The starting design was a 90-residue minibinder that laid its second and third helices against a gammaproteobacterial ribosomal RNA large subunit methyltransferase H.

The target's sequence was: MHIRIIAVGDRQPPWVDNAFNIYTSRYPREWKFRLDIIPTIRRFKNDKSNHALESESEVILSKFSASDQTILLDEGGKQLNSKSLALKLTEWQSNGQDLCFIIGGPDGVSEKVRHQVSMIWSLSDLTLNHGMARVILAEQLYRAHSLQVGHPYHRE

The binder began as: GDEEEDEDIEELAEELEDLFAYLSKSKDKTARILVSFAYDQYIDAKEEVKDGDDDEDSEELLEDFISLVKDMIEYLKELKKQQDKSDDSQ

Backbone model:
């Protein structure tokens, strides 16, 4: 099972990147973890067509295949506690599925992306910016792994 | 600059430390996790400023530290606003 995060990138402050790397550096080697950054498309004041959102979303769609388990992070999705995430992770591993977690740009993702992903997941009741969402996703994946292997980290 | 004298690192650090204290007690686990990371990075950066205070390098490190503190304040204030709205929306 390979795991990727596909994120439409704004530049993040170094401390946000450091927080992200603390967790991803501790992932099991079997995950072959990768972060794919999609550059943001510049928005112009006169552009009323959402071309940037659509262009970013087309790049997202090109990054995964129909066989991937695709999870969109969106506050409108369903929440999962850490135990439920660990169970899903175990199920995906047993099915031999590769995972793609998707973090959209400043305007989210297109409806085409939303309709093509396998699942929509809300990390929190809070509205998180990209950096916070990225860090929390990284932490939640590590916590789920810790639950799978009985590592003490998962204890609160 | 006419107003800069009121925005020094001591005032910024105090404001940031107030945000740490407030959010570390949050009922929202996500907020507590984010605060924990920000705090650890703040402490590490603060120690780097102390360790690097030789000359011009210490001025650059201090400027980087001030930038870090301002950036953390902005992020954590936004988090606090979102948390406060969520509590009201029960």
């Amino acid at each position: 099972m390979h795991i990727r995060i596909i994120a439409v990138g704004d530049r993040q402050p170094p401390w946000v990147d450091n927080a992200f790397n603390i967790y991803t550096s501790r992932y099991p080697r079997e995950w072959k973890f990768r972060l794919d950054i999609i550059p943001t498309i510049r928005r112009f004041k006169n552009d009323k067509s959402n071309h940037a959102l659509e262009s970013e979303s087309e790049v997202i769609l090109s990054k995964f295949s129909a066989s991937d388990q695709t999870i969109l992070l969106d506050e409108g999705g369903k929440q999962l506690n850490s135990k439920s995430l660990a169970l899903k992770l175990t199920e995906w591993q047993s099915n031999g599925q590769d995972l793609c977690f998707i973090i959209g740009g400043p305007d989210g993702v297109s409806e085409k992306v939303r309709h093509q992903v396998s699942m929509i997941w809300s990390l929190s009741d809070l509205t998180l910016n990209h950096g916070m969402a990225r860090v929390i996703l990284a932490e939640q994946l590590y916590r789920a792994h810790s639950l799978q292997v009985g590592h003490p980290y998962h204890r609160e | 600059g006419d107003e800069e004298e009121d925005e020094d690192i001591e005032e910024l650090a105090e404001e940031l430390e107030d945000l740490f204290a407030y959010l570390s007690k949050s009922k929202d686990k996500t907020a507590r996790i984010l605060v924990s990371f920000a705090y650890d990075q703040y402490i590490d950066a603060k120690e780097e400023v102390k360790d690097g205070d030789d000359d011009e390098d210490s001025e650059e490190l201090l400027e980087d530290f001030i930038s870090l503190v301002k950036d953390m304040i902005e992020y954590l204030k936004e988090l606090k606003k979102q948390q406060d709205k969520s509590d009201d929306s029960q």

Binder helix 2 crossed a largely nonpolar surface formed by the target's Y23, M132, V135 and I136, with E139 alongside. Helix 3 ran from the target's P13 and W15 to the loop carrying L126 and T127. All structures and outcomes here were computed rather than measured, with each mutation's effect inferred from a model of the complex. The best design at any moment served as the template for the next variant.

The first mutation was T30H, at a helix 2 threonine that lay against the target's S124, L128 and I136. In this variant, the predicted interaction was preserved. The histidine hydrogen-bonded to the backbone of L123 and reached Q140 but left L128, perhaps an even trade. The template stayed as it was.

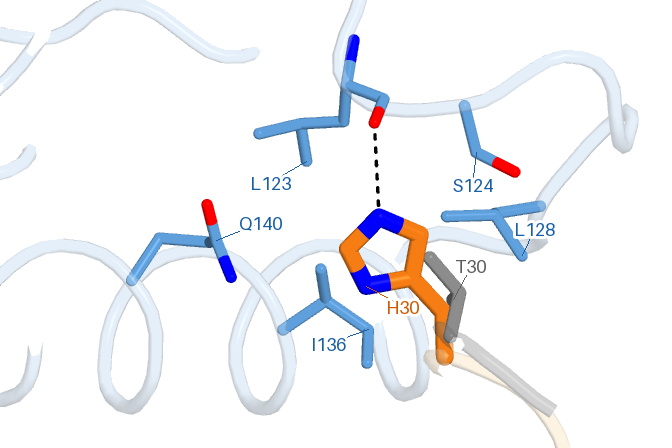
T30H near the target's L123, S124 and I136, with the old side chain gray, the new one orange and target residues blue. The close-ups each come from a single predicted structure, whose polar contacts are dashed; only those that persist from model to model count as bonds in the text.

Next came K29G with Q41M, both in helix 2. K29 sat near the target's like-charged R143, while Q41 touched W15 and hydrogen-bonded to N18. Predicted binding went down against the template, and the model could not settle on a placement. Glycine may have loosened the helix, and methionine lacks glutamine's hydrogen-bonding amide, but the two effects could not be separated.

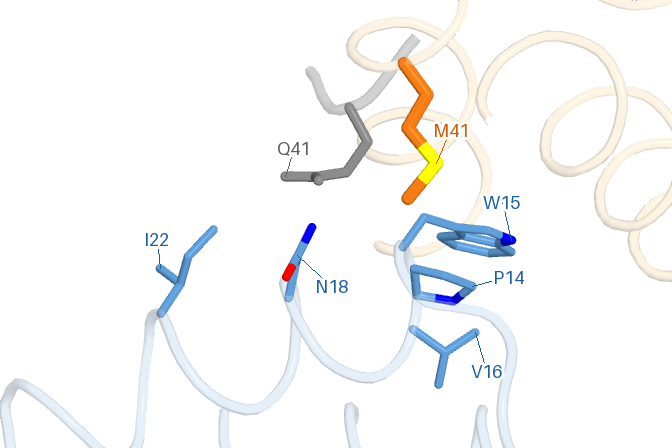
Q41M beside the target's W15, N18 and I22.

Another variant paired Q41M with L79R, replacing a helix 3 leucine that rested on the target's L126 and M132. In silico, this looked like a downgrade, with no dependable binding arrangement. A charge between two nonpolar side chains was plausibly costly, though Q41M could also have contributed.

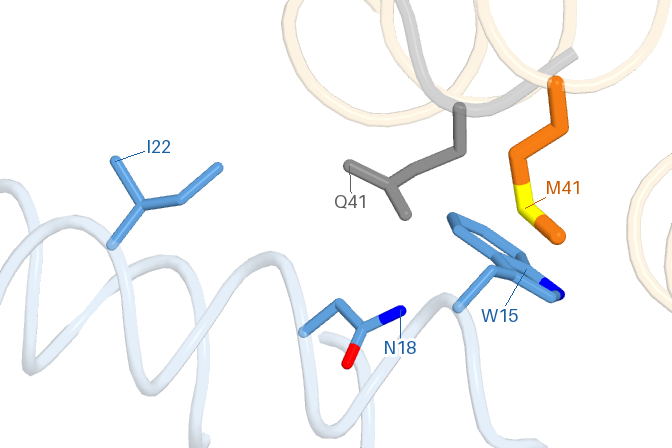
Q41M with the target's W15, N18 and I22.

L34V and A38E changed the middle of helix 2, where L34 met the target's M132 and I136, and A38 faced W15. After these mutations, the predicted affinity was lower, and the binder's position was uncertain. Valine may have fallen short of the surface, or glutamate may have crowded the tryptophan with a larger, charged group.

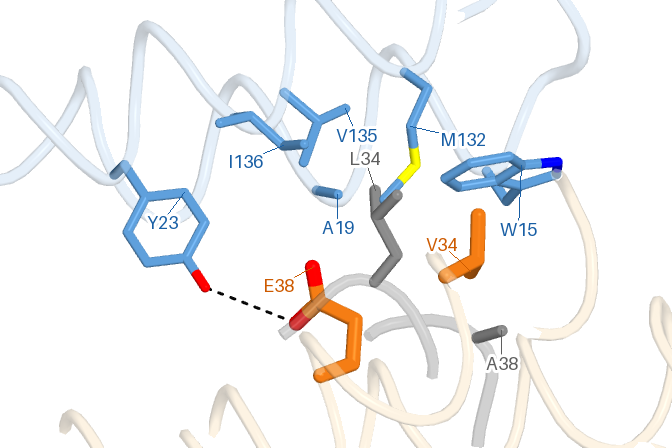
L34V and A38E across from the target's W15, M132 and I136.

L34I was then combined with M72F, at a helix 3 methionine touching the target's W15. For this binder, the modelled association was disfavored relative to the template, and no clear docking emerged. Both mutations kept nonpolar character, so shape was the likelier issue: isoleucine branches close to the backbone, and phenylalanine is bulkier and stiffer than methionine.

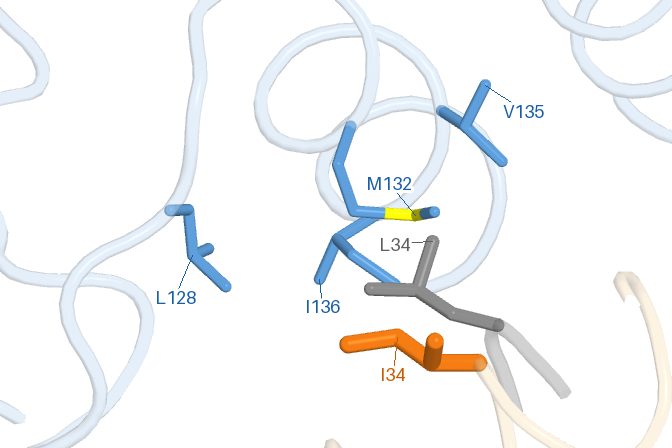
L34I near the target's M132, V135 and I136.

E78D and S86K lay toward the end of helix 3, where neither original residue had a steady contact with the target. In this variant, the predicted interaction was greatly strengthened. K86 formed a salt bridge with the target's D125, while D78 only grazed T127. The new charge pair was the likelier cause, although neither mutation was tested alone. Both were carried forward in a new template.

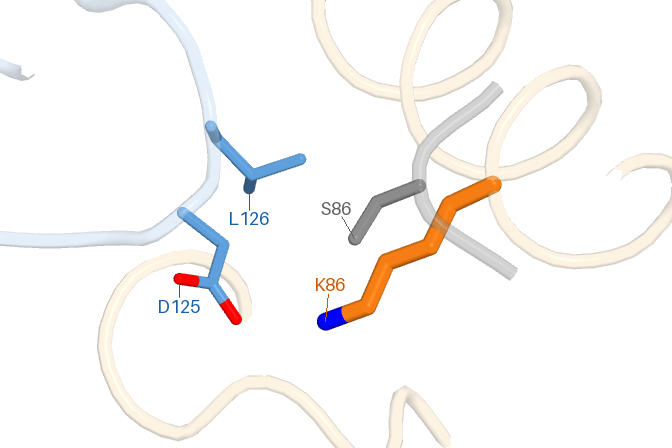
S86K beside the target's D125 and L126.

Then came D28Y with I33Y. In the template, the binder's loop residue D28 hydrogen-bonded to the target's S124 and touched L126, close to the like-charged D125. I33 rested on I136 and E139. Predicted binding fell sharply, and the model found no convincing placement. Two aromatic rings may have been too much to accommodate, and tyrosine probably could not reproduce aspartate's short link to S124.

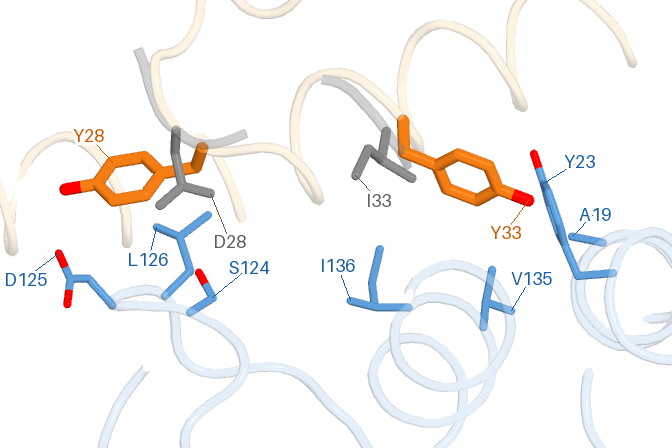
D28Y and I33Y with the target's S124, D125, L126 and I136.

T30Y and L68I followed. By now T30 hydrogen-bonded to the backbone of the target's L123 as well as touching S124, L128 and I136, while L68 in helix 3 leaned on W15. Checked computationally, the pair looked like a step down. Y30 kept the hydrogen bond and traded L128 for Q140, and I68 still touched W15. Histidine had made a similar trade without a penalty, so the contacts did not explain the decline.

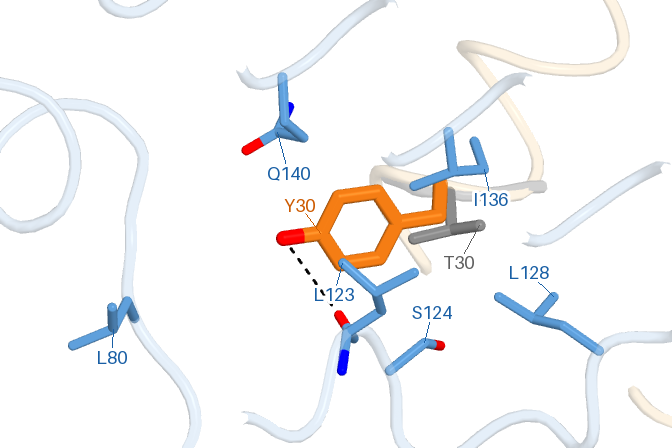
T30Y among the target's L123, S124, L128, I136 and Q140.

Y75F and Q82D both sat in helix 3. Y75 hydrogen-bonded to the target's Q12 and touched P13, W15, V16, N129 and M132, while Q82 met L126 and hydrogen-bonded to the backbone of T127. After these mutations, the expected affinity was lower. F75 retained only W15 and M132, D82 kept the glutamine's contacts, and the binder's L34 gained V135. The ring may have fitted poorly without its hydroxyl anchor, or D82 may have brought unwelcome negative charge toward the loop bearing D125.

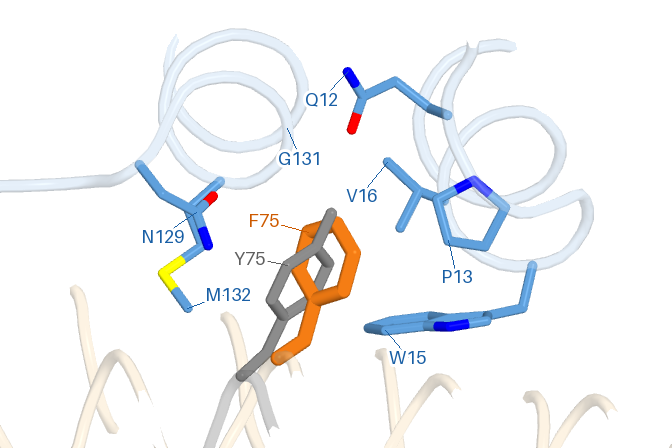
Y75F among the target's Q12, P13, W15, N129 and M132.

D28E and L34Q altered the aspartate bonded to the target's S124 and the leucine lying on M132 and I136. For this binder, the predicted association was strongly disfavored relative to the template, and its placement was unresolved. Glutamine put a polar amide against a greasy patch, while glutamate's extra length may have spoiled the hydrogen bond.

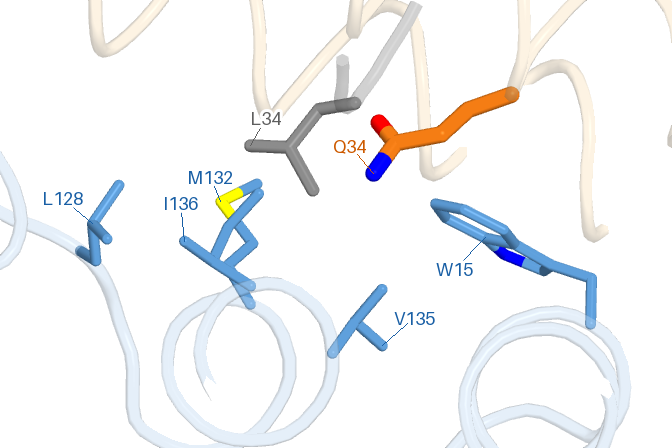
L34Q facing the target's M132, V135 and I136.

D28E appeared again with D78G, which removed a helix 3 side chain that just brushed the target's T127. In this variant, the modelled interaction was greatly weakened, with no reliable bound arrangement. Suspicion fell on D28E, shared with the previous variant, though glycine could also have destabilized the helix.

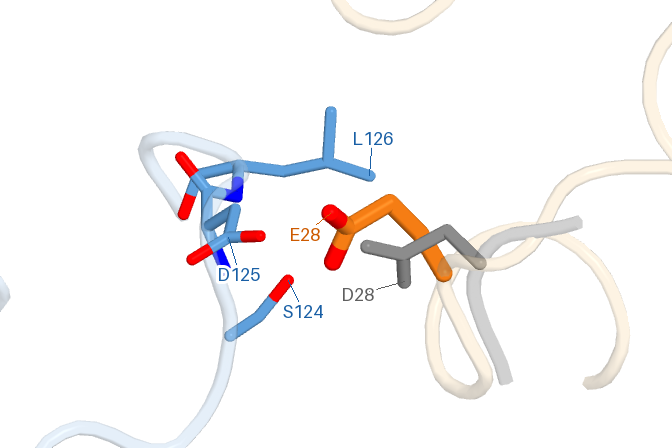
D28E next to the target's S124, D125 and L126.

A31W changed a helix 2 alanine that made only glancing contact with the target's L126. Predicted binding dropped steeply, and the model could not dock the binder with any certainty. Here a single mutation was responsible. Light contact evidently did not mean spare room, and the indole probably collided with the target's loop or the binder's own core.

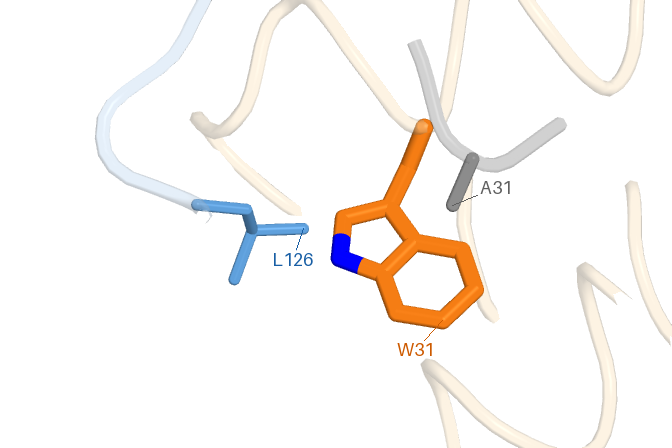
A31W beside the target's L126.

I33T and F37I sat one turn apart in helix 2. I33 touched the target's I136 and E139, and F37 spread over A19, Y23, V135 and E139. In silico, this looked like a major upgrade. T33 kept both partners, and I37 kept all but A19. Elsewhere, the binder's Y75 gained G131, while T30 left L128 and Q41 left W15. These contacts did not account for the gain, but smaller side chains may have let the helix seat better, and threonine may have suited the charged E139. The pair entered the template together.

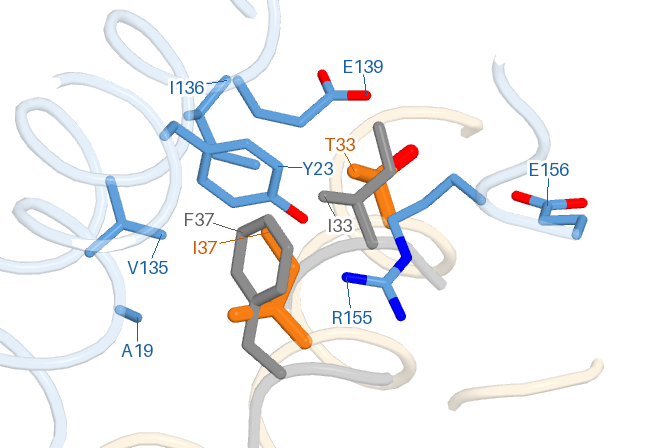
I33T and F37I against the target's Y23, V135, I136 and E139.

Y75M replaced the tyrosine that hydrogen-bonded to the target's Q12 and touched P13, W15, V16, N129, G131 and M132. After this mutation, the predicted affinity was higher. M75 touched only W15 and M132, but helix 2 gained contacts: the backbone of S36 hydrogen-bonded to the target's R155, I37 reached R155 too, and Q41 returned to W15. Phenylalanine had kept the same two partners in a variant that did worse, so flexibility may have let methionine fit where a rigid ring did not, although that variant also carried Q82D on an earlier template. Y75M was carried forward.

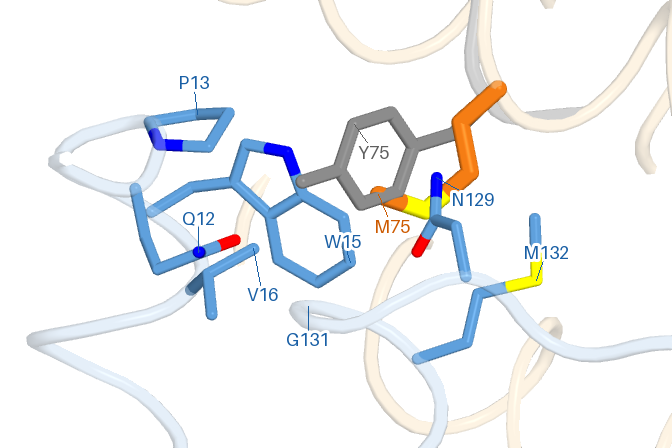
Y75M among the target's Q12, W15, N129 and M132.

D28L and I37R changed the loop residue touching the target's S124 and L126, and the isoleucine lying on Y23, V135, E139 and R155. For this binder, the computed association was heavily disfavored relative to the template, and no trustworthy placement remained. Leucine could not hydrogen-bond to S124. Arginine might have paired with E139, but it also brought positive charge toward R155 and the nonpolar V135.

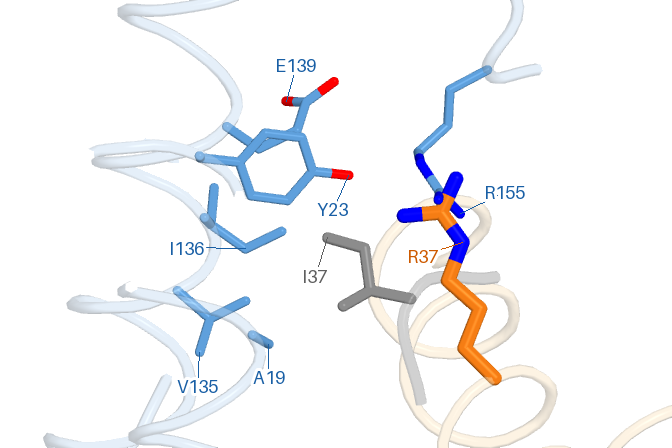
I37R near the target's Y23, V135, E139 and R155.

The best design overall was therefore the Y75M variant, which also carried I33T, F37I, E78D and S86K. It was predicted to bind far better than the starting design, with a confidently modelled interface.

Its sequence was: GDEEEDEDIEELAEELEDLFAYLSKSKDKTARTLVSIAYDQYIDAKEEVKDGDDDEDSEELLEDFISLVKDMIEMLKDLKKQQDKKDDSQ

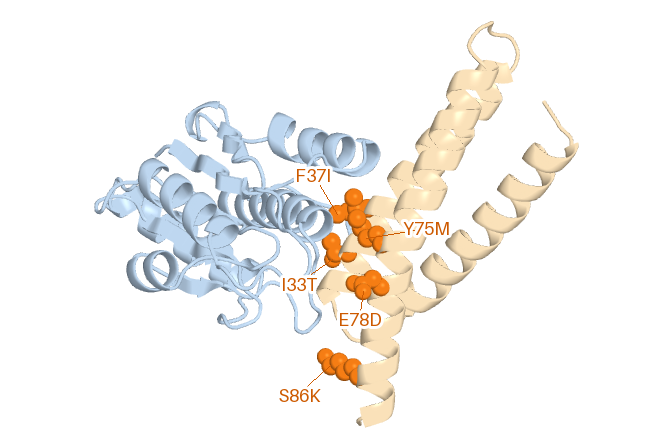
The final complex, with the target pale blue, the binder pale orange and the side chains that differ from the start as orange spheres.

Taken together, the predictions favored a nonpolar center built from modestly sized side chains. The binder's L34, M75 and L79 covered the target's M132, I37 lay on Y23 and V135, and A38, Q41, L68, M72 and M75 surrounded W15. A small alanine suited position 31, threonine at 33 worked together with isoleucine at 37, and flexible methionine outdid tyrosine at 75.

Around that center, the favored design used polar partners: D28 for the target's S124, T30 and Q82 for the backbones of L123 and T127, K86 for D125, and S36 and D40 for R155. The predictions argued most directly against bulk at 31. More tentatively, since these mutations came in pairs, they argued against replacing D28 or L34, putting glycine in the helices, or adding charge at 37, 38 or 79.